Minibinder variants against a formylmethanofuran dehydrogenase subunit E domain-containing protein

The target is a formylmethanofuran dehydrogenase subunit E domain-containing protein from Planctomycetota.

Target sequence: MTASLGFLSVRRHPEHGYFGGYLITNHVARPLEFHCTMPVRPSRAQMLLYGPTIDAFVCGEQIAKALVGKAKVKPTVVLTDCPAVLALSSVCTANSAHLQFEPGGETSNFHIPQGSPGELLSLRIEPWHLSILAAQPELETPLTACLSQLGSNFDLTEPFQRVVDALLEAHPIAKAA

Starting binder: QDPLALFLAFRPQLFGLSPEEAFKLIKEFFKKNGFTVDDDDSLTVTSPNYTFRVFPSEDNQIIITLRFRDDDDDDDDD

Backbone model:
């Protein structure tokens, strides 16, 4: 089976809000689609009422939902560098997982939101370490099937570098120091 | 004219606007730069390397999309 892969990243800027990017590639990392948001700013009321759940709401239920919803290609798996994106599962069906790695392109003004999407389970699909929602333990099977078929030279972290670079190109104010 | 490059140059003028206001300005900008812009709910511009689209979303967001062209693989347009 020829897999397509989704790579969804969210970054937050203190003044400009949340920036989402979503790259879909084939099984050899050739790009098929790229989607991004304009900056998303939750209202002051949303910030106050959601409190510590704000990141899951914005990143997963708003940004990731919109990006996944606009894509024509539906990838076999959707990987993210932002755990809050996993809250997508409440509004959309996807085989989504958080890939555990040290992301590039973070600064104090352009960082991955740290809010929890809920309880997580850790998975190891060698050589990768991932997290999934504890409520969706069944995702281990399709994630393993998909990721195990990739070539040994496929670096799952490299496409996230492309997404972050594209977000910085799309929003130059975010990279200004 | 590269539609992504044009959009990126224009984008700072959109900060702070509602999605509805921003989308209206995006369409006006592309029209002034010689692109055909429909009155519909999205902007679509084709270049040799990709199809560029801007969508208003039901969640009050603006989504920018690129679909990369392949020699034999673009069979599903909106």
């Amino acid at each position: 089976m020829t897999a397509s892969l989704g790579f969804l990243s969210v970054r937050r800027h203190p003044e400009h809000g949340y920036f989402g990017g979503y790259l879909i590639t084939n099984h050899v990392a050739r790009p098929l689609e790229f989607h991004c948001t304009m900056p998303v700013r939750p209202s002051r009321a949303q910030m106050l009422l959601y409190g510590p759940t704000i990141d899951a709401f914005v990143c997963g239920e708003q940004i990731a939902k919109a990006l996944v919803g606009k894509a024509k290609v539906k990838p076999t798996v959707v990987l993210t560098d932002c755990p809050a994106v996993l809250a997508l599962s409440s509004v959309c069906t996807a085989n989504s997982a958080h890939l555990q790695f040290e992301p590039g392109g973070e600064t104090s003004n352009f960082h991955i939101p740290q809010g929890s999407p809920g309880e997580l389970l850790s998975l190891r699909i060698e050589p990768w370490h991932l997290s999934i929602l504890a409520a969706q333990p069944e995702l281990e099977t399709p994630l393993t099937a998909c990721l195990s078929q990739l070539g040994s030279n496929f670096d799952l972290t490299e496409p996230f570098q492309r997404v972050v670079d594209a977000l910085l190109e799309a929003h130059p104010i975010a990279k200004a120091a | 004219q590269d539609p992504l490059a044009l959009f990126l140059a224009f984008r700072p003028q959109l900060f702070g606007l509602s999605p509805e206001e921003a989308f209206k300005l995006i369409k006006e900008f592309f029209k002034k730069n010689g692109f055909t812009v429909d009155d519909d709910d999205s902007l679509t511009v084709t270049s040799p390397n990709y199809t560029f689209r801007v969508f208003p979303s039901e969640d009050n967001q603006i989504i920018i999309t690129l679909r990369f062209r392949d020699d034999d693989d673009d069979d599903d347009d909106d």

All structures here are predicted, and each binding outcome is computed from the modelled interface rather than measured.

I63W/L66R sharply reduces predicted binding relative to the starting binder. Originally, binder Ile63 rests against target Thr37, Ala66, Leu67 and Lys70, while binder Leu66 pairs its backbone with target Phe34. The variant cannot be placed reliably, so crowding by tryptophan or poor accommodation of arginine's charge is only a guess. The starting binder remains the template for further swaps.

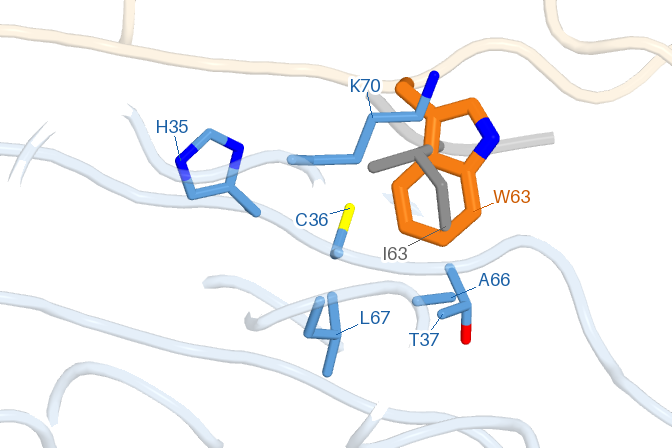
I63W near target Thr37, Ala66, Leu67 and Lys70, with the old side chain gray, the new one orange and target residues blue. Dashes in these pictures mark polar contacts in a single prediction; the text counts only contacts that most of the models share.

With R11L/F15Y, predicted affinity increases. Binder Arg11 touches target Met38 and Pro172 and hydrogen-bonds to Ala170 and His171, whereas leucine keeps only Met38. Tyrosine at binder position 15 retains target Pro39 but loses Met38 and Ile173 in this model. The thinner contacts do not explain the gain. Both swaps enter the template.

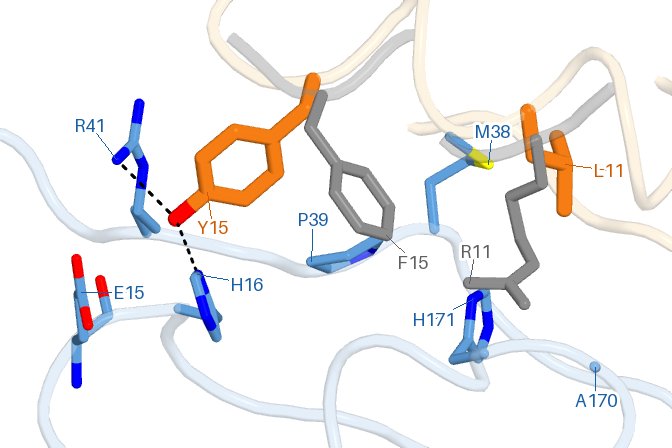
R11L/F15Y with target Met38, Pro39, Ala170 and His171.

P56I/T65S is expected to enhance affinity. Binder position 56 only grazes target Lys70 either way, and Ser65 preserves threonine's hydrogen bond to target His35. Replacing proline may regularize the binder's second strand, although neither swap is tested alone. Both are carried forward.

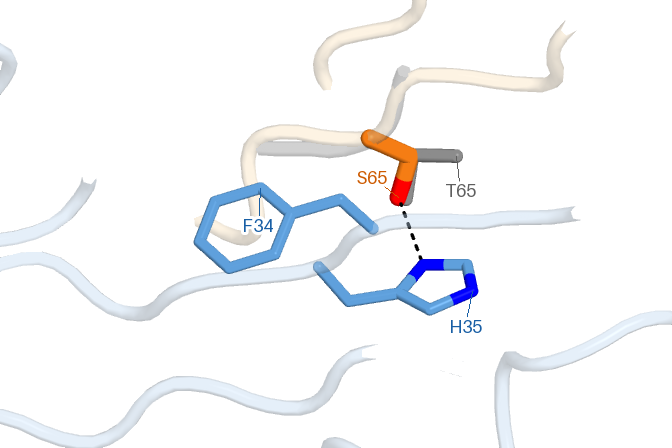
T65S beside target Phe34 and His35.

L8V/F55Y/I56D lowers predicted affinity. The shorter binder Val8 nearly loses leucine's contact with target Ala170, Tyr55 lies against target Lys70 as phenylalanine does, and Asp56 has no stable partner. Lost packing or aspartate's poor fit to strands could be responsible. The template is unchanged.

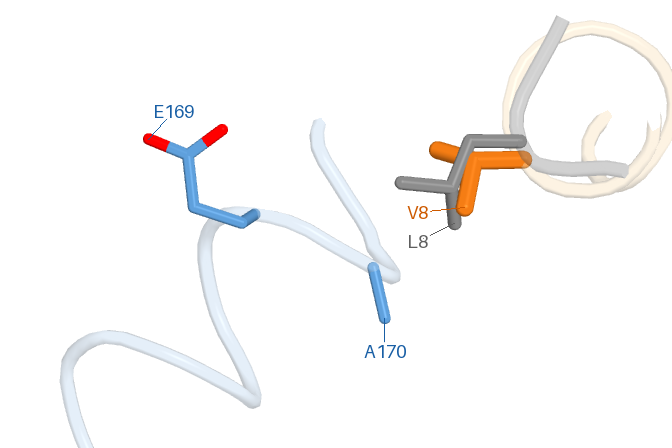
L8V beside target Glu169 and Ala170.

For Y15W/D59G/F68H, predicted binding is greatly reduced. In the current template, binder Tyr15 hydrogen-bonds to target His171, Asp59 forms a salt bridge with target Lys65, and Phe68 covers target Pro31 through Phe34. Altering these together plausibly removes important anchors, but the variant has no dependable pose to confirm this and is dropped.

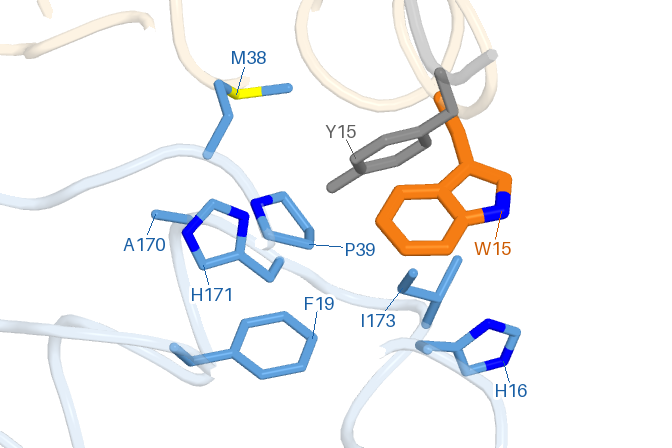
Y15W among target Met38, Pro39, His171 and Ile173.

F55H/I63V/R67M improves predicted binding. Binder His55 keeps a ring against target Lys70, and Val63 touches target Ala66 and Lys70 where isoleucine meets Thr37, Ala66 and Leu67. Binder Met67 retains target Glu33 while removing a positive charge near target Lys72. Easier packing or less repulsion may help, though the effects cannot be separated. This variant becomes the template.

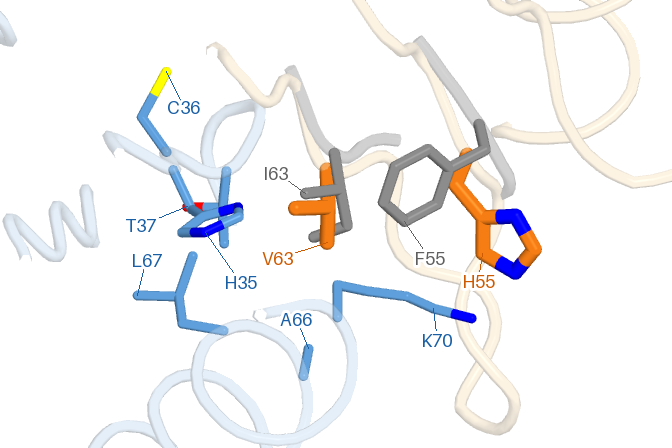
F55H/I63V near target Thr37, Ala66, Leu67 and Lys70.

Q61I alone increases predicted affinity. Binder Gln61 hydrogen-bonds to the backbone of target Gln62, and isoleucine trades that bond for packing against target Thr37, Val40, Gln62 and Ala66. A branched hydrophobic side chain appears to suit this patch between the target's strand and helix. The swap is kept.

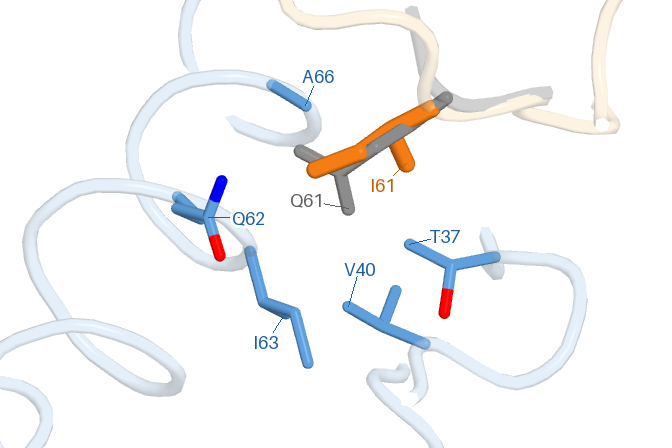
Q61I among target Thr37, Val40, Gln62 and Ala66.

L8F/A22I is expected to reduce affinity. Binder Phe8 reaches only target Ala170, as leucine does, and Ile22 brushes target Met38 where alanine has no lasting contact. The added bulk seems to buy little, but the contacts show no clear cause for the loss. Neither swap is adopted.

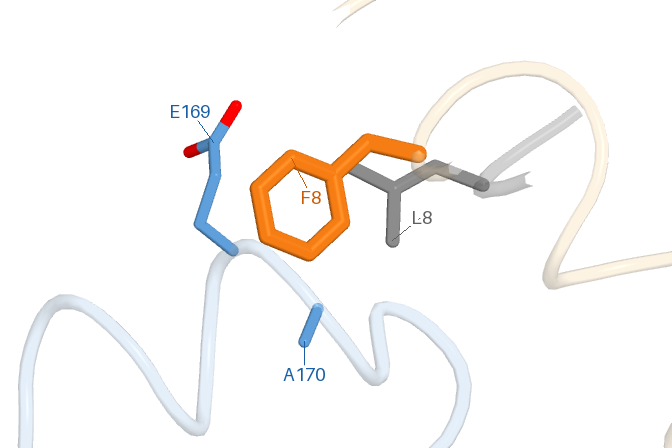
L8F next to target Glu169 and Ala170.

With I62E/D71N, predicted affinity decreases steeply. Binder position 71 has no steady target contact before or after. Binder Glu62 keeps isoleucine's backbone hydrogen bond and packing with target Met38, so the likely cost is placing a carboxylate against a nonpolar side chain. The template stands.

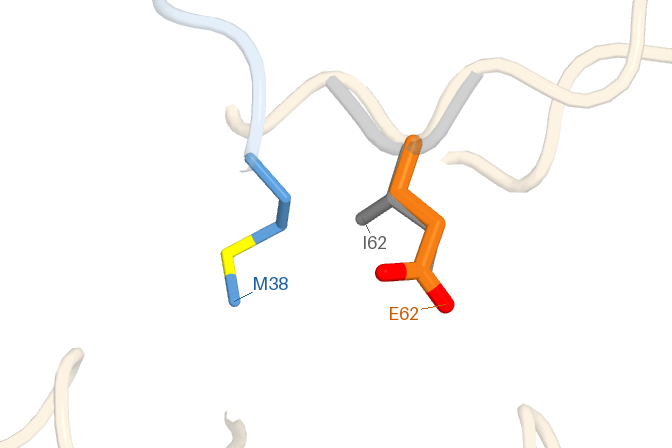
I62E against target Met38.

S47M/S57D/L66I/M67R is expected to enhance affinity. Binder position 47 stays off the interface, Asp57 only skims target Ala66, and Ile66 preserves the backbone pairing with target Phe34. Binder Arg67 returns beside target Glu33 and Lys72, so the nearby like charge is evidently tolerable. Elsewhere, binder His55 gains a hydrogen bond to target Lys70 and binder Glu58 a salt bridge to target Lys65, suggesting an indirect benefit. All four swaps join the template.

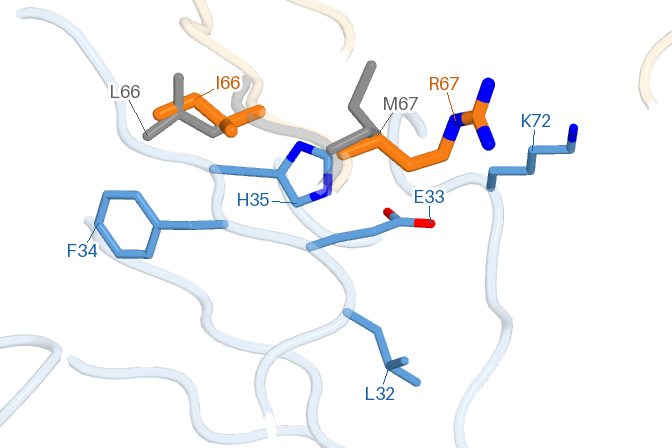
L66I/M67R with target Glu33, Phe34 and Lys72.

L8F/I62V causes a large drop in predicted affinity. Binder Phe8 still meets target Ala170 and Val62 still pairs with target Met38, but the hydrogen bond from binder His55 to target Lys70 disappears. Valine may cover the methionine less fully, though this pair cannot show which swap matters. The variant is set aside.

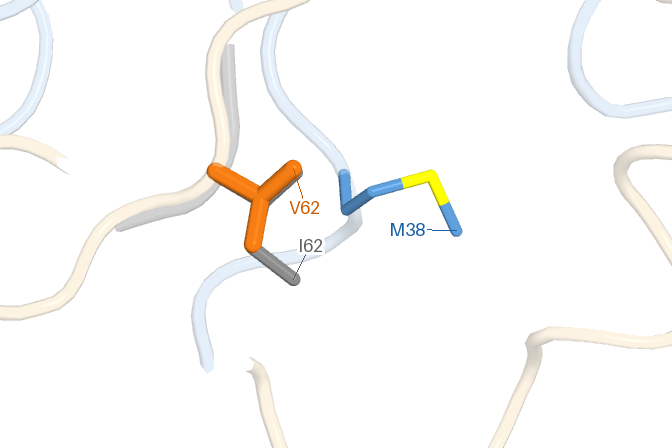
I62V against target Met38.

For I62L/S65E, predicted binding is reduced. Binder Leu62 keeps the contacts with target Met38 but lacks isoleucine's strand-favoring beta branch. Binder Glu65 gives up serine's hydrogen bond to target His35 and brings a negative charge close to target Glu33. Either change could contribute, and neither is retained.

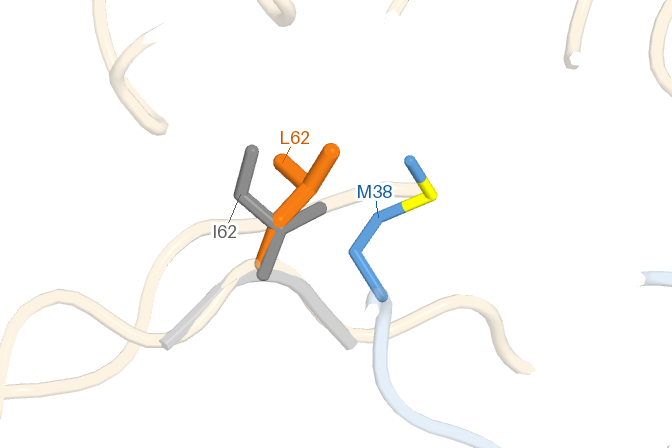
I62L beside target Met38.

I62V by itself strongly decreases predicted affinity. This swap is therefore enough to account for the loss with L8F/I62V. Contact with target Met38 persists, while binder His55 again loses its bond to target Lys70. Removing one methyl group may loosen a close fit and shift the binder, so the template keeps Ile62.

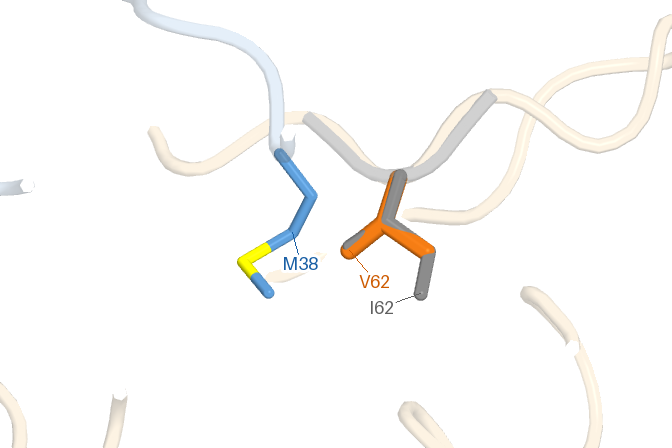
I62V with target Met38.

L8E/Y15F/I62V is expected to reduce affinity. Binder Glu8 exchanges packing on target Ala170 for a like charge near target Glu169. Binder Phe15 touches target His16 and Ile173 but loses Pro39 and the hydrogen bond to His171. Val62 stays on target Met38. The decline is milder than with I62V alone, which these contacts do not explain. The template stays the same.

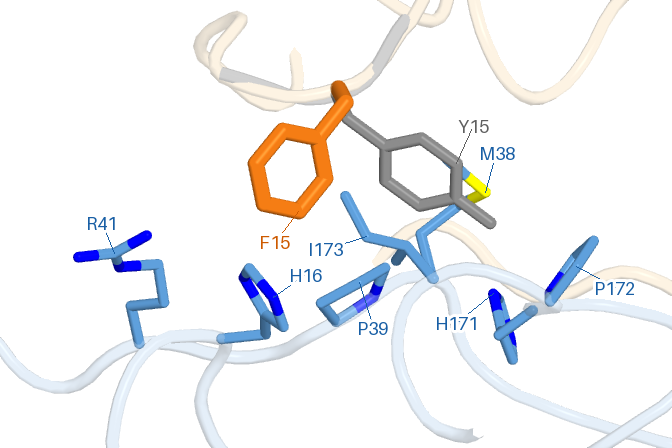
Y15F near target His16, Pro39, His171 and Ile173.

L14V/Y15L/I64Y/S65M leaves predicted binding essentially unchanged. Binder Val14 withdraws from target Met38, and Leu15 and Met65 lose the hydrogen bonds to target His171 and His35, respectively. Binder Tyr64 stays paired with target Cys36 and reaches Phe34 and Ala170 instead of Met38. Its wider reach may offset the losses, but the variant does not replace the template.

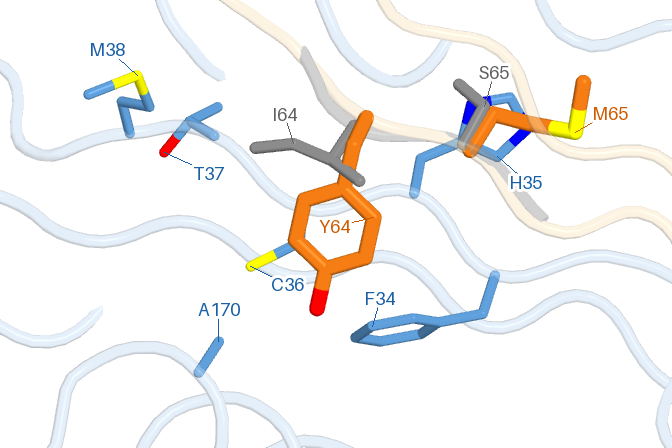
I64Y/S65M with target Phe34, His35, Cys36 and Ala170.

With D57L/I66W, predicted affinity falls sharply. Both side chains add packing, binder Leu57 on target Ala66 and Lys70, and binder Trp66 on target Phe34 and Cys36. However, binder Glu58 and Asp59 lose their salt bridges to target Lys65, and His55 loses its bond to target Lys70. The new bulk may displace these polar contacts. Both swaps are discarded.

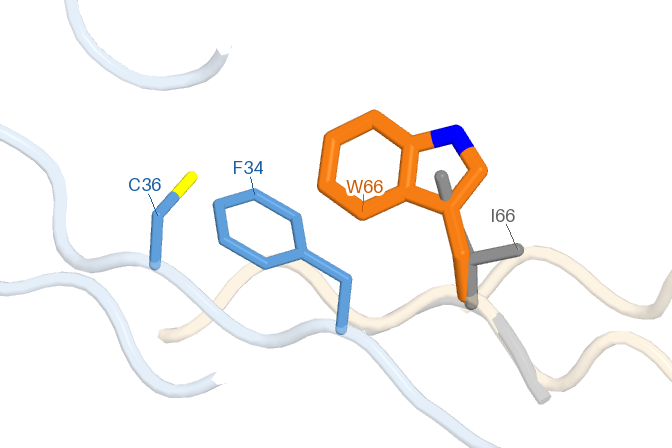
I66W beside target Phe34 and Cys36.

S65F/D76E reduces predicted binding. Binder Phe65 lies on target Glu33 and His35 without serine's hydrogen bond, and binder position 76 loses a faint contact with target Lys72. Binder Ile64 also slips off target Met38, and His55 no longer bonds to target Lys70. Since the Met65 variant holds level without serine's bond, the rigid ring may be part of the problem. The template is retained.

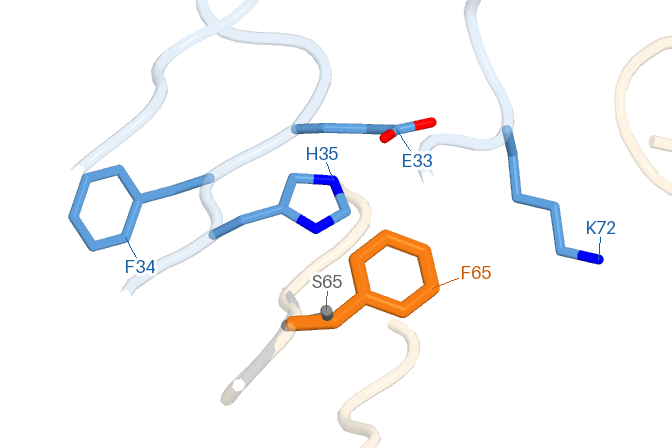
S65F near target Glu33, His35 and Lys72.

The best design overall is the template produced by S47M/S57D/L66I/M67R. It differs from the start by R11L/F15Y/S47M/F55H/P56I/S57D/Q61I/I63V/T65S/L66I, has a confidently modelled interface and is predicted to bind much more strongly.

Best design: QDPLALFLAFLPQLYGLSPEEAFKLIKEFFKKNGFTVDDDDSLTVTMPNYTFRVHIDEDNIIVISIRFRDDDDDDDDD

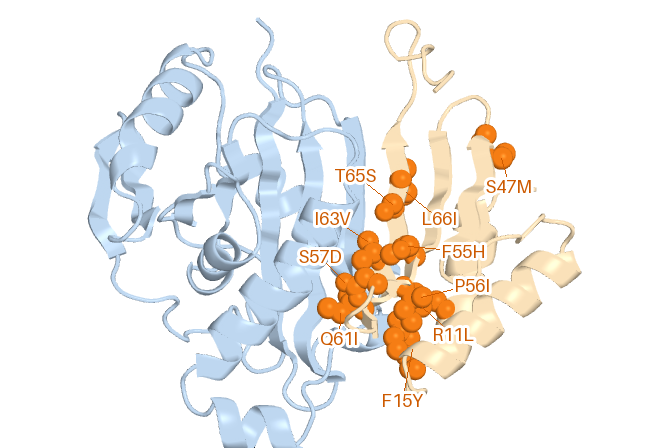
The whole complex, with the target pale blue, the binder pale orange and side chains that differ from the start as orange spheres.

The predictions favor a binder strand whose positions 62, 64, 66 and 68 pair backbones with target Met38, Cys36, Phe34 and Leu32. The clearest preferences, each backed by a single swap, are isoleucine at binder position 61, beside target Thr37 and Val40, and isoleucine at 62, on target Met38. Evidence from combined swaps supports compact residues along the rest of the binder strand, namely Val63, Ile66 and a Ser65 that hydrogen-bonds to target His35, with Phe68 retained over target Pro31 through Glu33.

Around the strand, the favored model places binder Leu8, Leu11 and Leu14 against target Ala170 and Met38. Binder Tyr15 and His55 hydrogen-bond to target His171 and Lys70, and the acidic binder pair Glu58 and Asp59 faces target Lys65. The predictions argue against shortening binder Ile62 and, less directly, against charge at 62, tryptophan at 63 or 66, arginine at 66, phenylalanine at 65, and acidic side chains near target Glu33 or Glu169. Added packing alone is a poor guide to predicted affinity, especially when these polar contacts are lost along with it.